The target is a putative ThiS family domain protein from bacteria.

Target sequence: MTPSGGLAMNIVLSGVLQKYAQYQREHSLAAETVQEAIQLLVGRFPAMGNVLLDSAGHPRKVHRMFLNGHQISPEQVGQCVKQEDRLEILTAIAGG

Starting binder sequence: VENLLKMKNLKEYIEGLYRYLESELEFFRDTGDVEEGKVMLKAVREVLEDIAKVLEIRKDKEAMIAYIAFLGLYMSFAEEVEEEEKKQ

Co-folded model of the target and the binder:
Amino acid sequence: MTPSGGLAMNIVLSGVLQKYAQYQREHSLAAETVQEAIQLLVGRFPAMGNVLLDSAGHPRKVHRMFLNGHQISPEQVGQCVKQEDRLEILTAIAGG
Amino acid sequence: VENLLKMKNLKEYIEGLYRYLESELEFFRDTGDVEEGKVMLKAVREVLEDIAKVLEIRKDKEAMIAYIAFLGLYMSFAEEVEEEEKKQ
């Protein structure tokens, strides 16, 4: 059970990344930054780490990221998140 | 695999994977990054295997057609990565 406090952001997966999260599209995580949220997701699904992250631990450039609909770069993952923030990690799928 | 069996629009999911793989191939052609290509091909192969298992259960002709196209692109991409590796 997560600690009381109710602070949760959501990561939305598409494409091949869904495979490594049991084909589940949405994931609620208690994180303070985008980077922390990504690390928690990979902790939950370790096999995703090699597909999502490069050898330096940065999101691979082929995975586009949108925080609340605004594209962010791998250098911006230190960005803080708020409750109910939505991070989409997209591959080139319907609408893109 | 259970959530994949329940997926409402399997055809659309596979078609999205095809477009993803097209983007990966273009990125690979621009970069020549064999390591990146191998990582992506492994992930795609594993998804192809899961879809093949699901298609044995779901009699979804449209998804099967999409799967065959996706498999074809995967094989072309794999060949290009192999050839680039020989150069490097």

All structures and outcomes described here are computed predictions, not laboratory measurements.

## Trial 1: M7Q/Y20E

Problem: The starting binder is the first template. Its loop residue Met7 grazes target Gln18, and its Tyr20, in helix 2, rests against target Val16 and Thr91. How does M7Q/Y20E compare?

Solution: It ranks far better and becomes the template. Gln7 has no steady target contact, while Glu20 still touches Thr91 and hydrogen-bonds to the backbone of target Gly15. That bond may explain the gain, but neither mutation is tested alone.

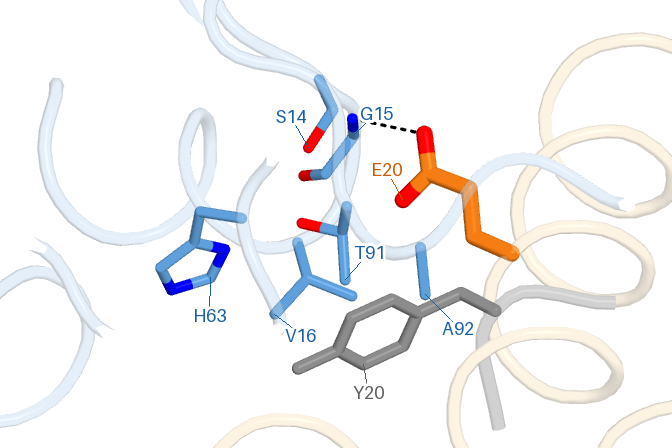
Y20E near target Gly15, Val16 and Thr91, with the old side chain gray, the new one orange and target residues blue. These views use one predicted model apiece and draw its polar contacts as dashes; the description keeps to bonds found in a majority of the models.

## Trial 2: A43R

Problem: Binder Ala43, in helix 3, sits against target Tyr20 and Val51. What does A43R do?

Solution: It is expected to reduce affinity sharply, so the template stands. Arg43 meets the same two residues, but a long, charged side chain probably fits poorly against this close, largely nonpolar surface.

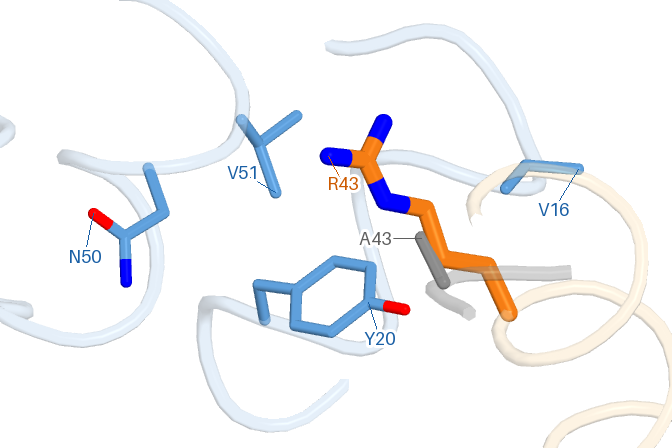
A43R beside target Tyr20 and Val51.

## Trial 3: V44Y

Problem: In helix 3, binder Val44 only brushes target Val16. How does V44Y fare?

Solution: The mutation is predicted to be beneficial and is kept. Tyr44 makes fuller contact with Val16, suggesting that its ring spans a gap that valine leaves open.

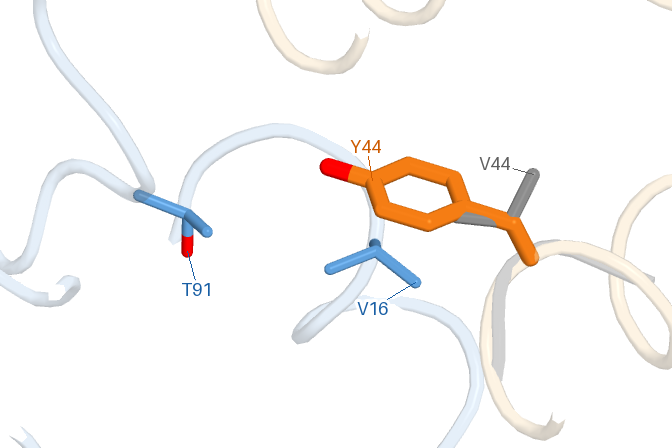
V44Y with target Val16 and Thr91.

## Trial 4: V39F

Problem: Binder Val39, in helix 3, contacts target Asn50 and Arg60. What follows from V39F?

Solution: The variant is expected to be a much weaker binder and is dropped. Phe39 keeps Arg60 but loses Asn50, and binder Met40 shifts from target Val51 to Val62. The ring may be bulky enough to disturb nearby packing.

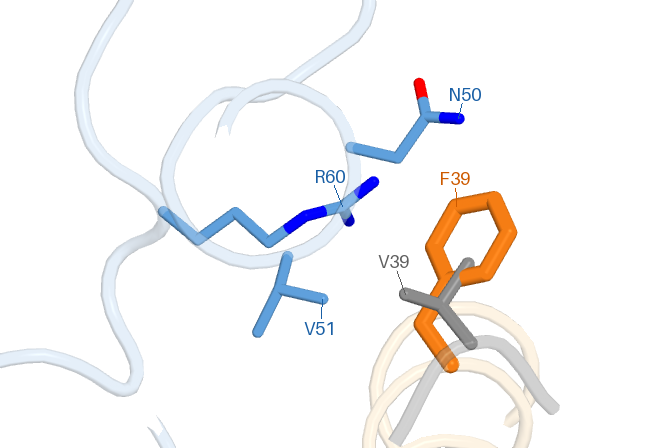
V39F near target Asn50, Val51 and Arg60.

## Trial 5: A43G

Problem: A43G removes the methyl group that binder Ala43 presents to target Tyr20 and Val51. What is the effect?

Solution: The design ranks worse, and alanine stays. Gly43 only skims target Val16 and Tyr20. Lost packing and glycine's low helix propensity are both plausible causes.

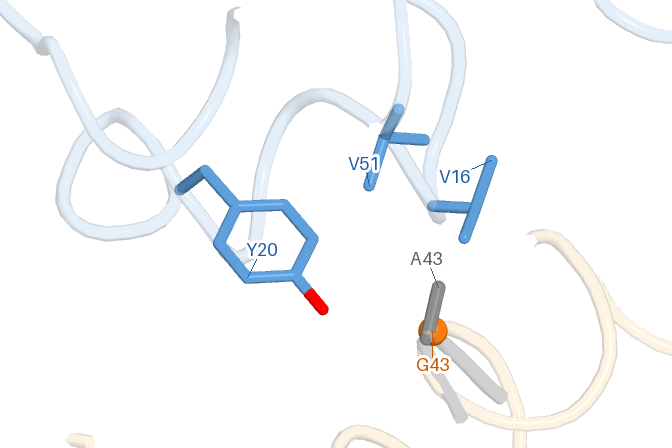
A43G with target Val16, Tyr20 and Val51.

## Trial 6: M40L

Problem: Binder Met40, in helix 3, lies against target Val51. How does M40L compare?

Solution: It is inferior by the score and is set aside. Leu40 contacts target Val62 instead, and binder Ser23 loses its hydrogen bond to the backbone of target Ala92. Branched leucine may adapt to this space less readily than flexible methionine.

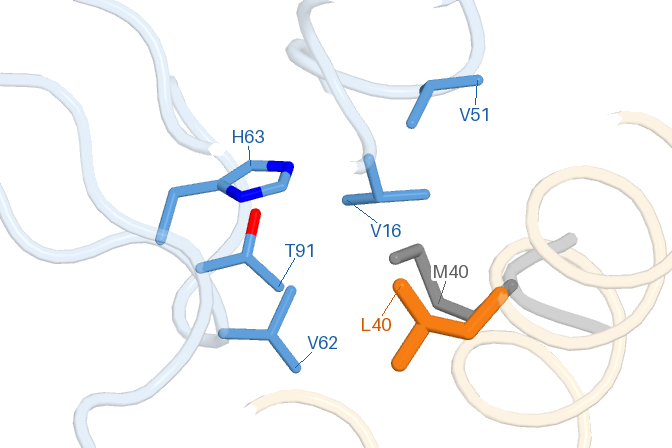
M40L among target Val51, Val62 and His63.

## Trial 7: S23W/Y44T

Problem: Binder Ser23, in helix 2, touches target Ala92 and hydrogen-bonds to its backbone, while binder Tyr44 leans on target Val16. What does S23W/Y44T do?

Solution: The pair is predicted to be neutral, leaving the template unchanged. Trp23 hydrogen-bonds to the backbone of target Val62 and contacts target Arg64, while Thr44 hardly reaches Val16. A gain at one site might offset a loss at the other, but the effects cannot be separated.

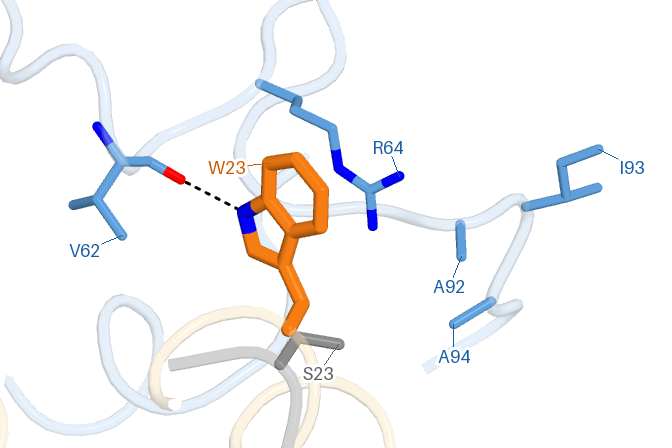
S23W near target Val62, Arg64 and Ala92.

## Trial 8: Y13V

Problem: Binder Tyr13, in helix 2, touches target Gly15 and Tyr23 and hydrogen-bonds to the Gly15 backbone. How does Y13V fare?

Solution: It ranks about the same and is not adopted. Val13 has no steady target contact, so the tyrosine's interactions apparently add little overall.

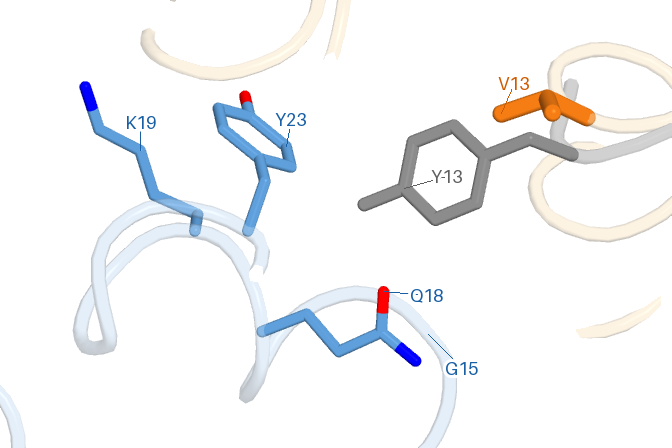
Y13V with target Gly15 and Tyr23.

## Trial 9: V47W

Problem: Binder Val47, in helix 3, rests against target Lys19. What happens with V47W?

Solution: Affinity is expected to change little, and valine stays. Trp47 contacts target Gly15, Val16, Gln18, Lys19 and Tyr23, hydrogen-bonding to the backbones of the first two. However, binder Tyr13 and Asp50 lose their packing against Tyr23, so the ring may simply trade old interactions for new ones.

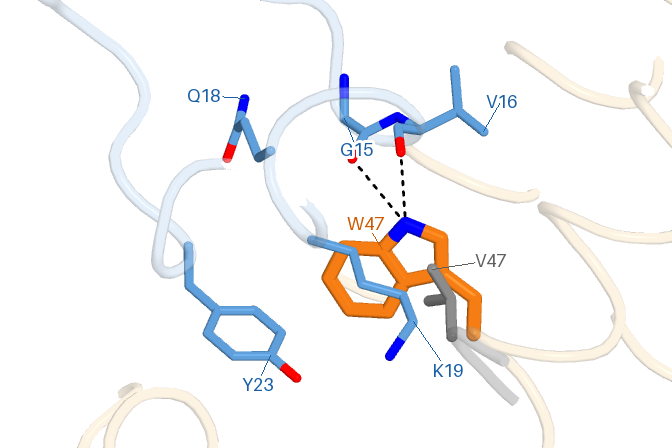
V47W among target Gly15, Val16, Gln18, Lys19 and Tyr23.

## Trial 10: V1S

Problem: Val1, in the binder's N-terminal loop, has no lasting contact with the target. How does V1S compare?

Solution: It is superior by the score and joins the template. Ser1 lightly touches target Tyr23, binder Glu24 gains contact with target Val62, and binder Ser23 loses its hydrogen bond to target Ala92. These small shifts do not clearly explain the gain.

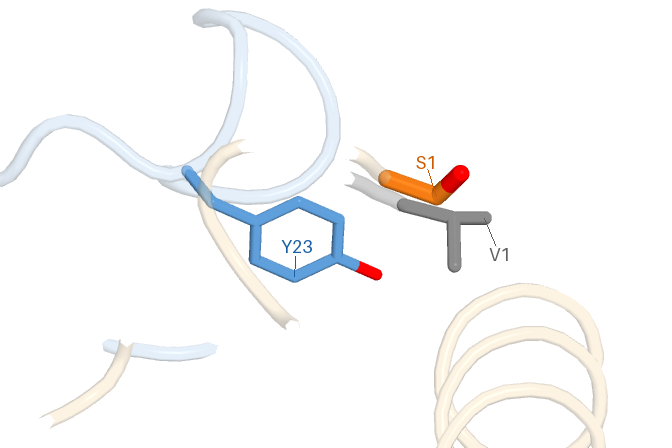
V1S beside target Tyr23.

## Trial 11: E46F

Problem: Binder Glu46, in helix 3, hydrogen-bonds to target Tyr20. What does E46F do?

Solution: The mutation is predicted to be strongly deleterious and is rejected. The variant cannot be placed reliably on the target, so its contacts are unknown. Phenylalanine's side chain cannot form the hydrogen bond, which may contribute.

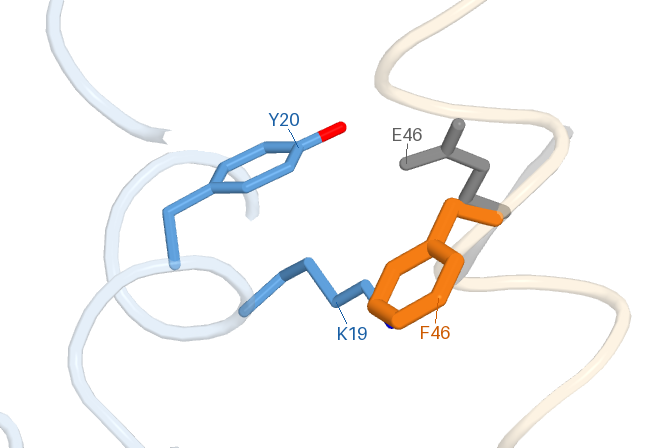
E46F near target Lys19 and Tyr20, with the variant laid onto the template's pose.

## Trial 12: E24V

Problem: Binder Glu24, in helix 2, lies against target Val62. What is the effect of E24V?

Solution: It is expected to enhance affinity and is carried forward. Val24 contacts target Ala92 and binder Glu36 takes up Val62, although binder Met40 leaves target Val51. A compact nonpolar side chain probably suits these hydrophobic neighbors better than a charged one.

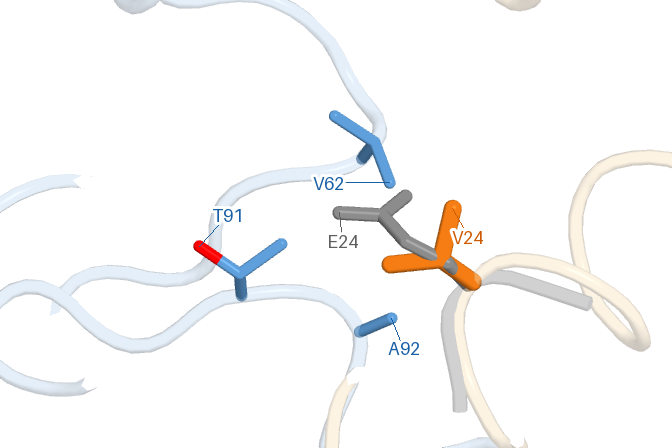
E24V with target Val62, Thr91 and Ala92.

## Trial 13: F27Y/E36Q

Problem: Binder Phe27, in helix 2, covers target Lys61 and Val62, and binder Glu36, in helix 3, also touches Val62. How does F27Y/E36Q fare?

Solution: The variant ranks roughly level with the template, which stays. Both new residues retain those contacts, and Gln36 adds a hydrogen bond to target Arg60. Their similar shapes probably preserve the existing fit.

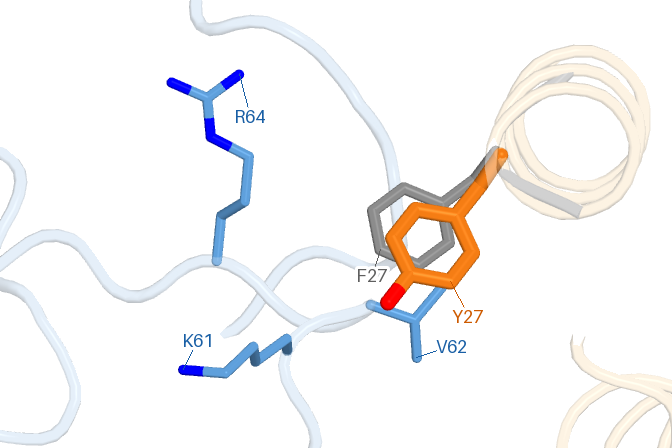
F27Y near target Lys61 and Val62.

## Trial 14: D50Y

Problem: Binder Asp50, in helix 3, forms a salt bridge with target Lys19 and both touches and hydrogen-bonds to target Tyr23. What follows from D50Y?

Solution: This variant is expected to be a weaker binder, so aspartate remains. Tyr50 still touches Tyr23 but loses both polar interactions. A new salt bridge from binder Glu46 to Lys19 apparently does not make up for them.

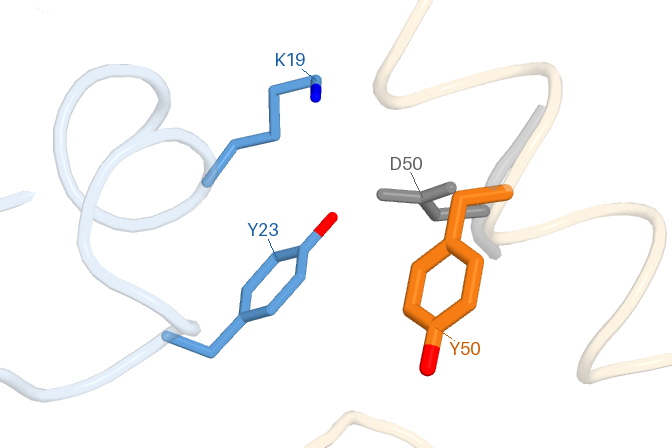
D50Y with target Lys19 and Tyr23.

## Trial 15: V39I

Problem: Binder Val39 now sits against target Val51 and Arg60. What does V39I do?

Solution: It is predicted to be neutral and is not kept. Ile39 makes only glancing contact with target Asn50, Val51 and Arg60. The site seems to tolerate one extra carbon far more easily than a phenyl ring.

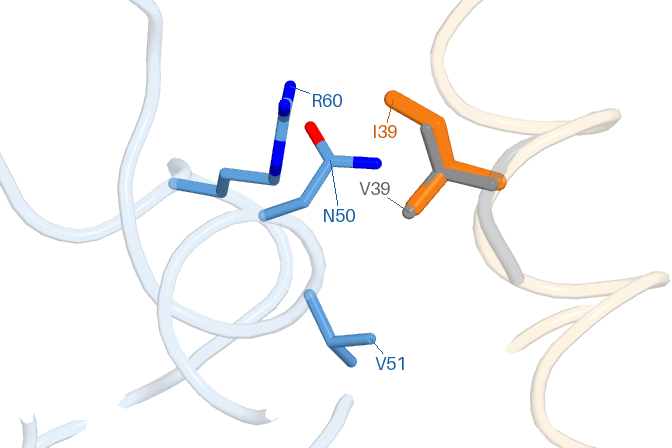
V39I near target Asn50, Val51 and Arg60.

## Trial 16: E46D

Problem: E46D shortens binder Glu46, the hydrogen-bond partner of target Tyr20. How does it compare?

Solution: The two designs are about equal by the score, and glutamate stays. Asp46 preserves the bond, suggesting that the carboxylate matters more than side-chain length.

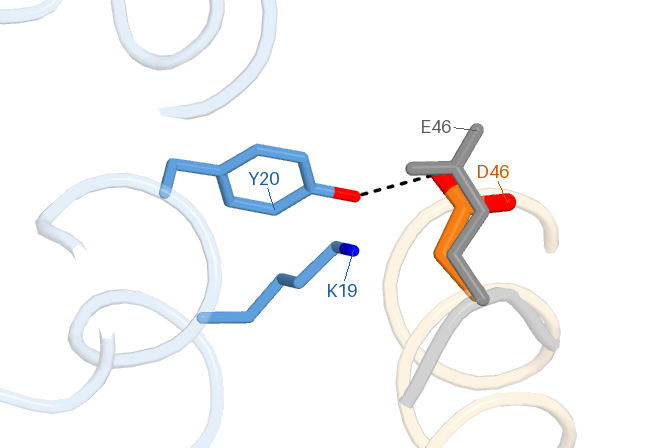
E46D beside target Lys19 and Tyr20.

## Trial 17: E36D

Problem: Binder Glu36 rests against target Val62. What happens with E36D?

Solution: Predicted affinity is essentially unchanged, and the template holds. Asp36 gives up Val62 for a salt bridge with target Arg60, apparently an even exchange.

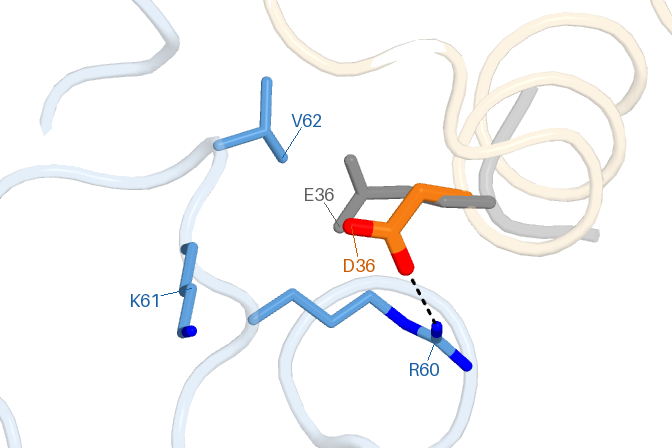
E36D with target Arg60 and Val62.

## What the predictions favor

The best design carries V1S/M7Q/Y20E/E24V/V44Y. It ranks far better than the start, and its interface is predicted with confidence.

Final binder sequence: SENLLKQKNLKEYIEGLYRELESVLEFFRDTGDVEEGKVMLKAYREVLEDIAKVLEIRKDKEAMIAYIAFLGLYMSFAEEVEEEEKKQ

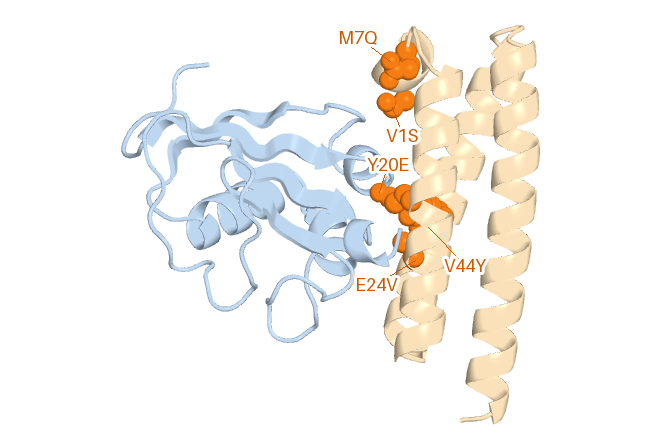
The final complex, with the target pale blue, the binder pale orange and side chains that differ from the start as orange spheres.

Binder helices 2 and 3 carry most of the modelled interface. On helix 2, the predictions favor a compact nonpolar Val24 beside target Ala92. They also favor Glu20 reaching the target backbone around Gly15 and Val16, though it is tested only alongside M7Q. Binder Leu17, never varied, covers that same stretch, and an aromatic ring at binder position 27 lies over target Lys61 and Val62.

On helix 3, the predictions favor matching size to space: valine or isoleucine at 39, flexible methionine at 40, alanine at 43 against target Tyr20 and Val51, and tyrosine at 44 reaching target Val16. They also favor a carboxylate at binder position 46 for target Tyr20, and aspartate at 50 for target Lys19 and Tyr23. Binder positions 13, 36 and 47 tolerate the replacements tried, so more contacts need not mean a better design.

The binder changes that the predictions argue against are phenylalanine at 39 or 46, arginine at 43 and, less severely, glycine at 43, leucine at 40 and tyrosine at 50.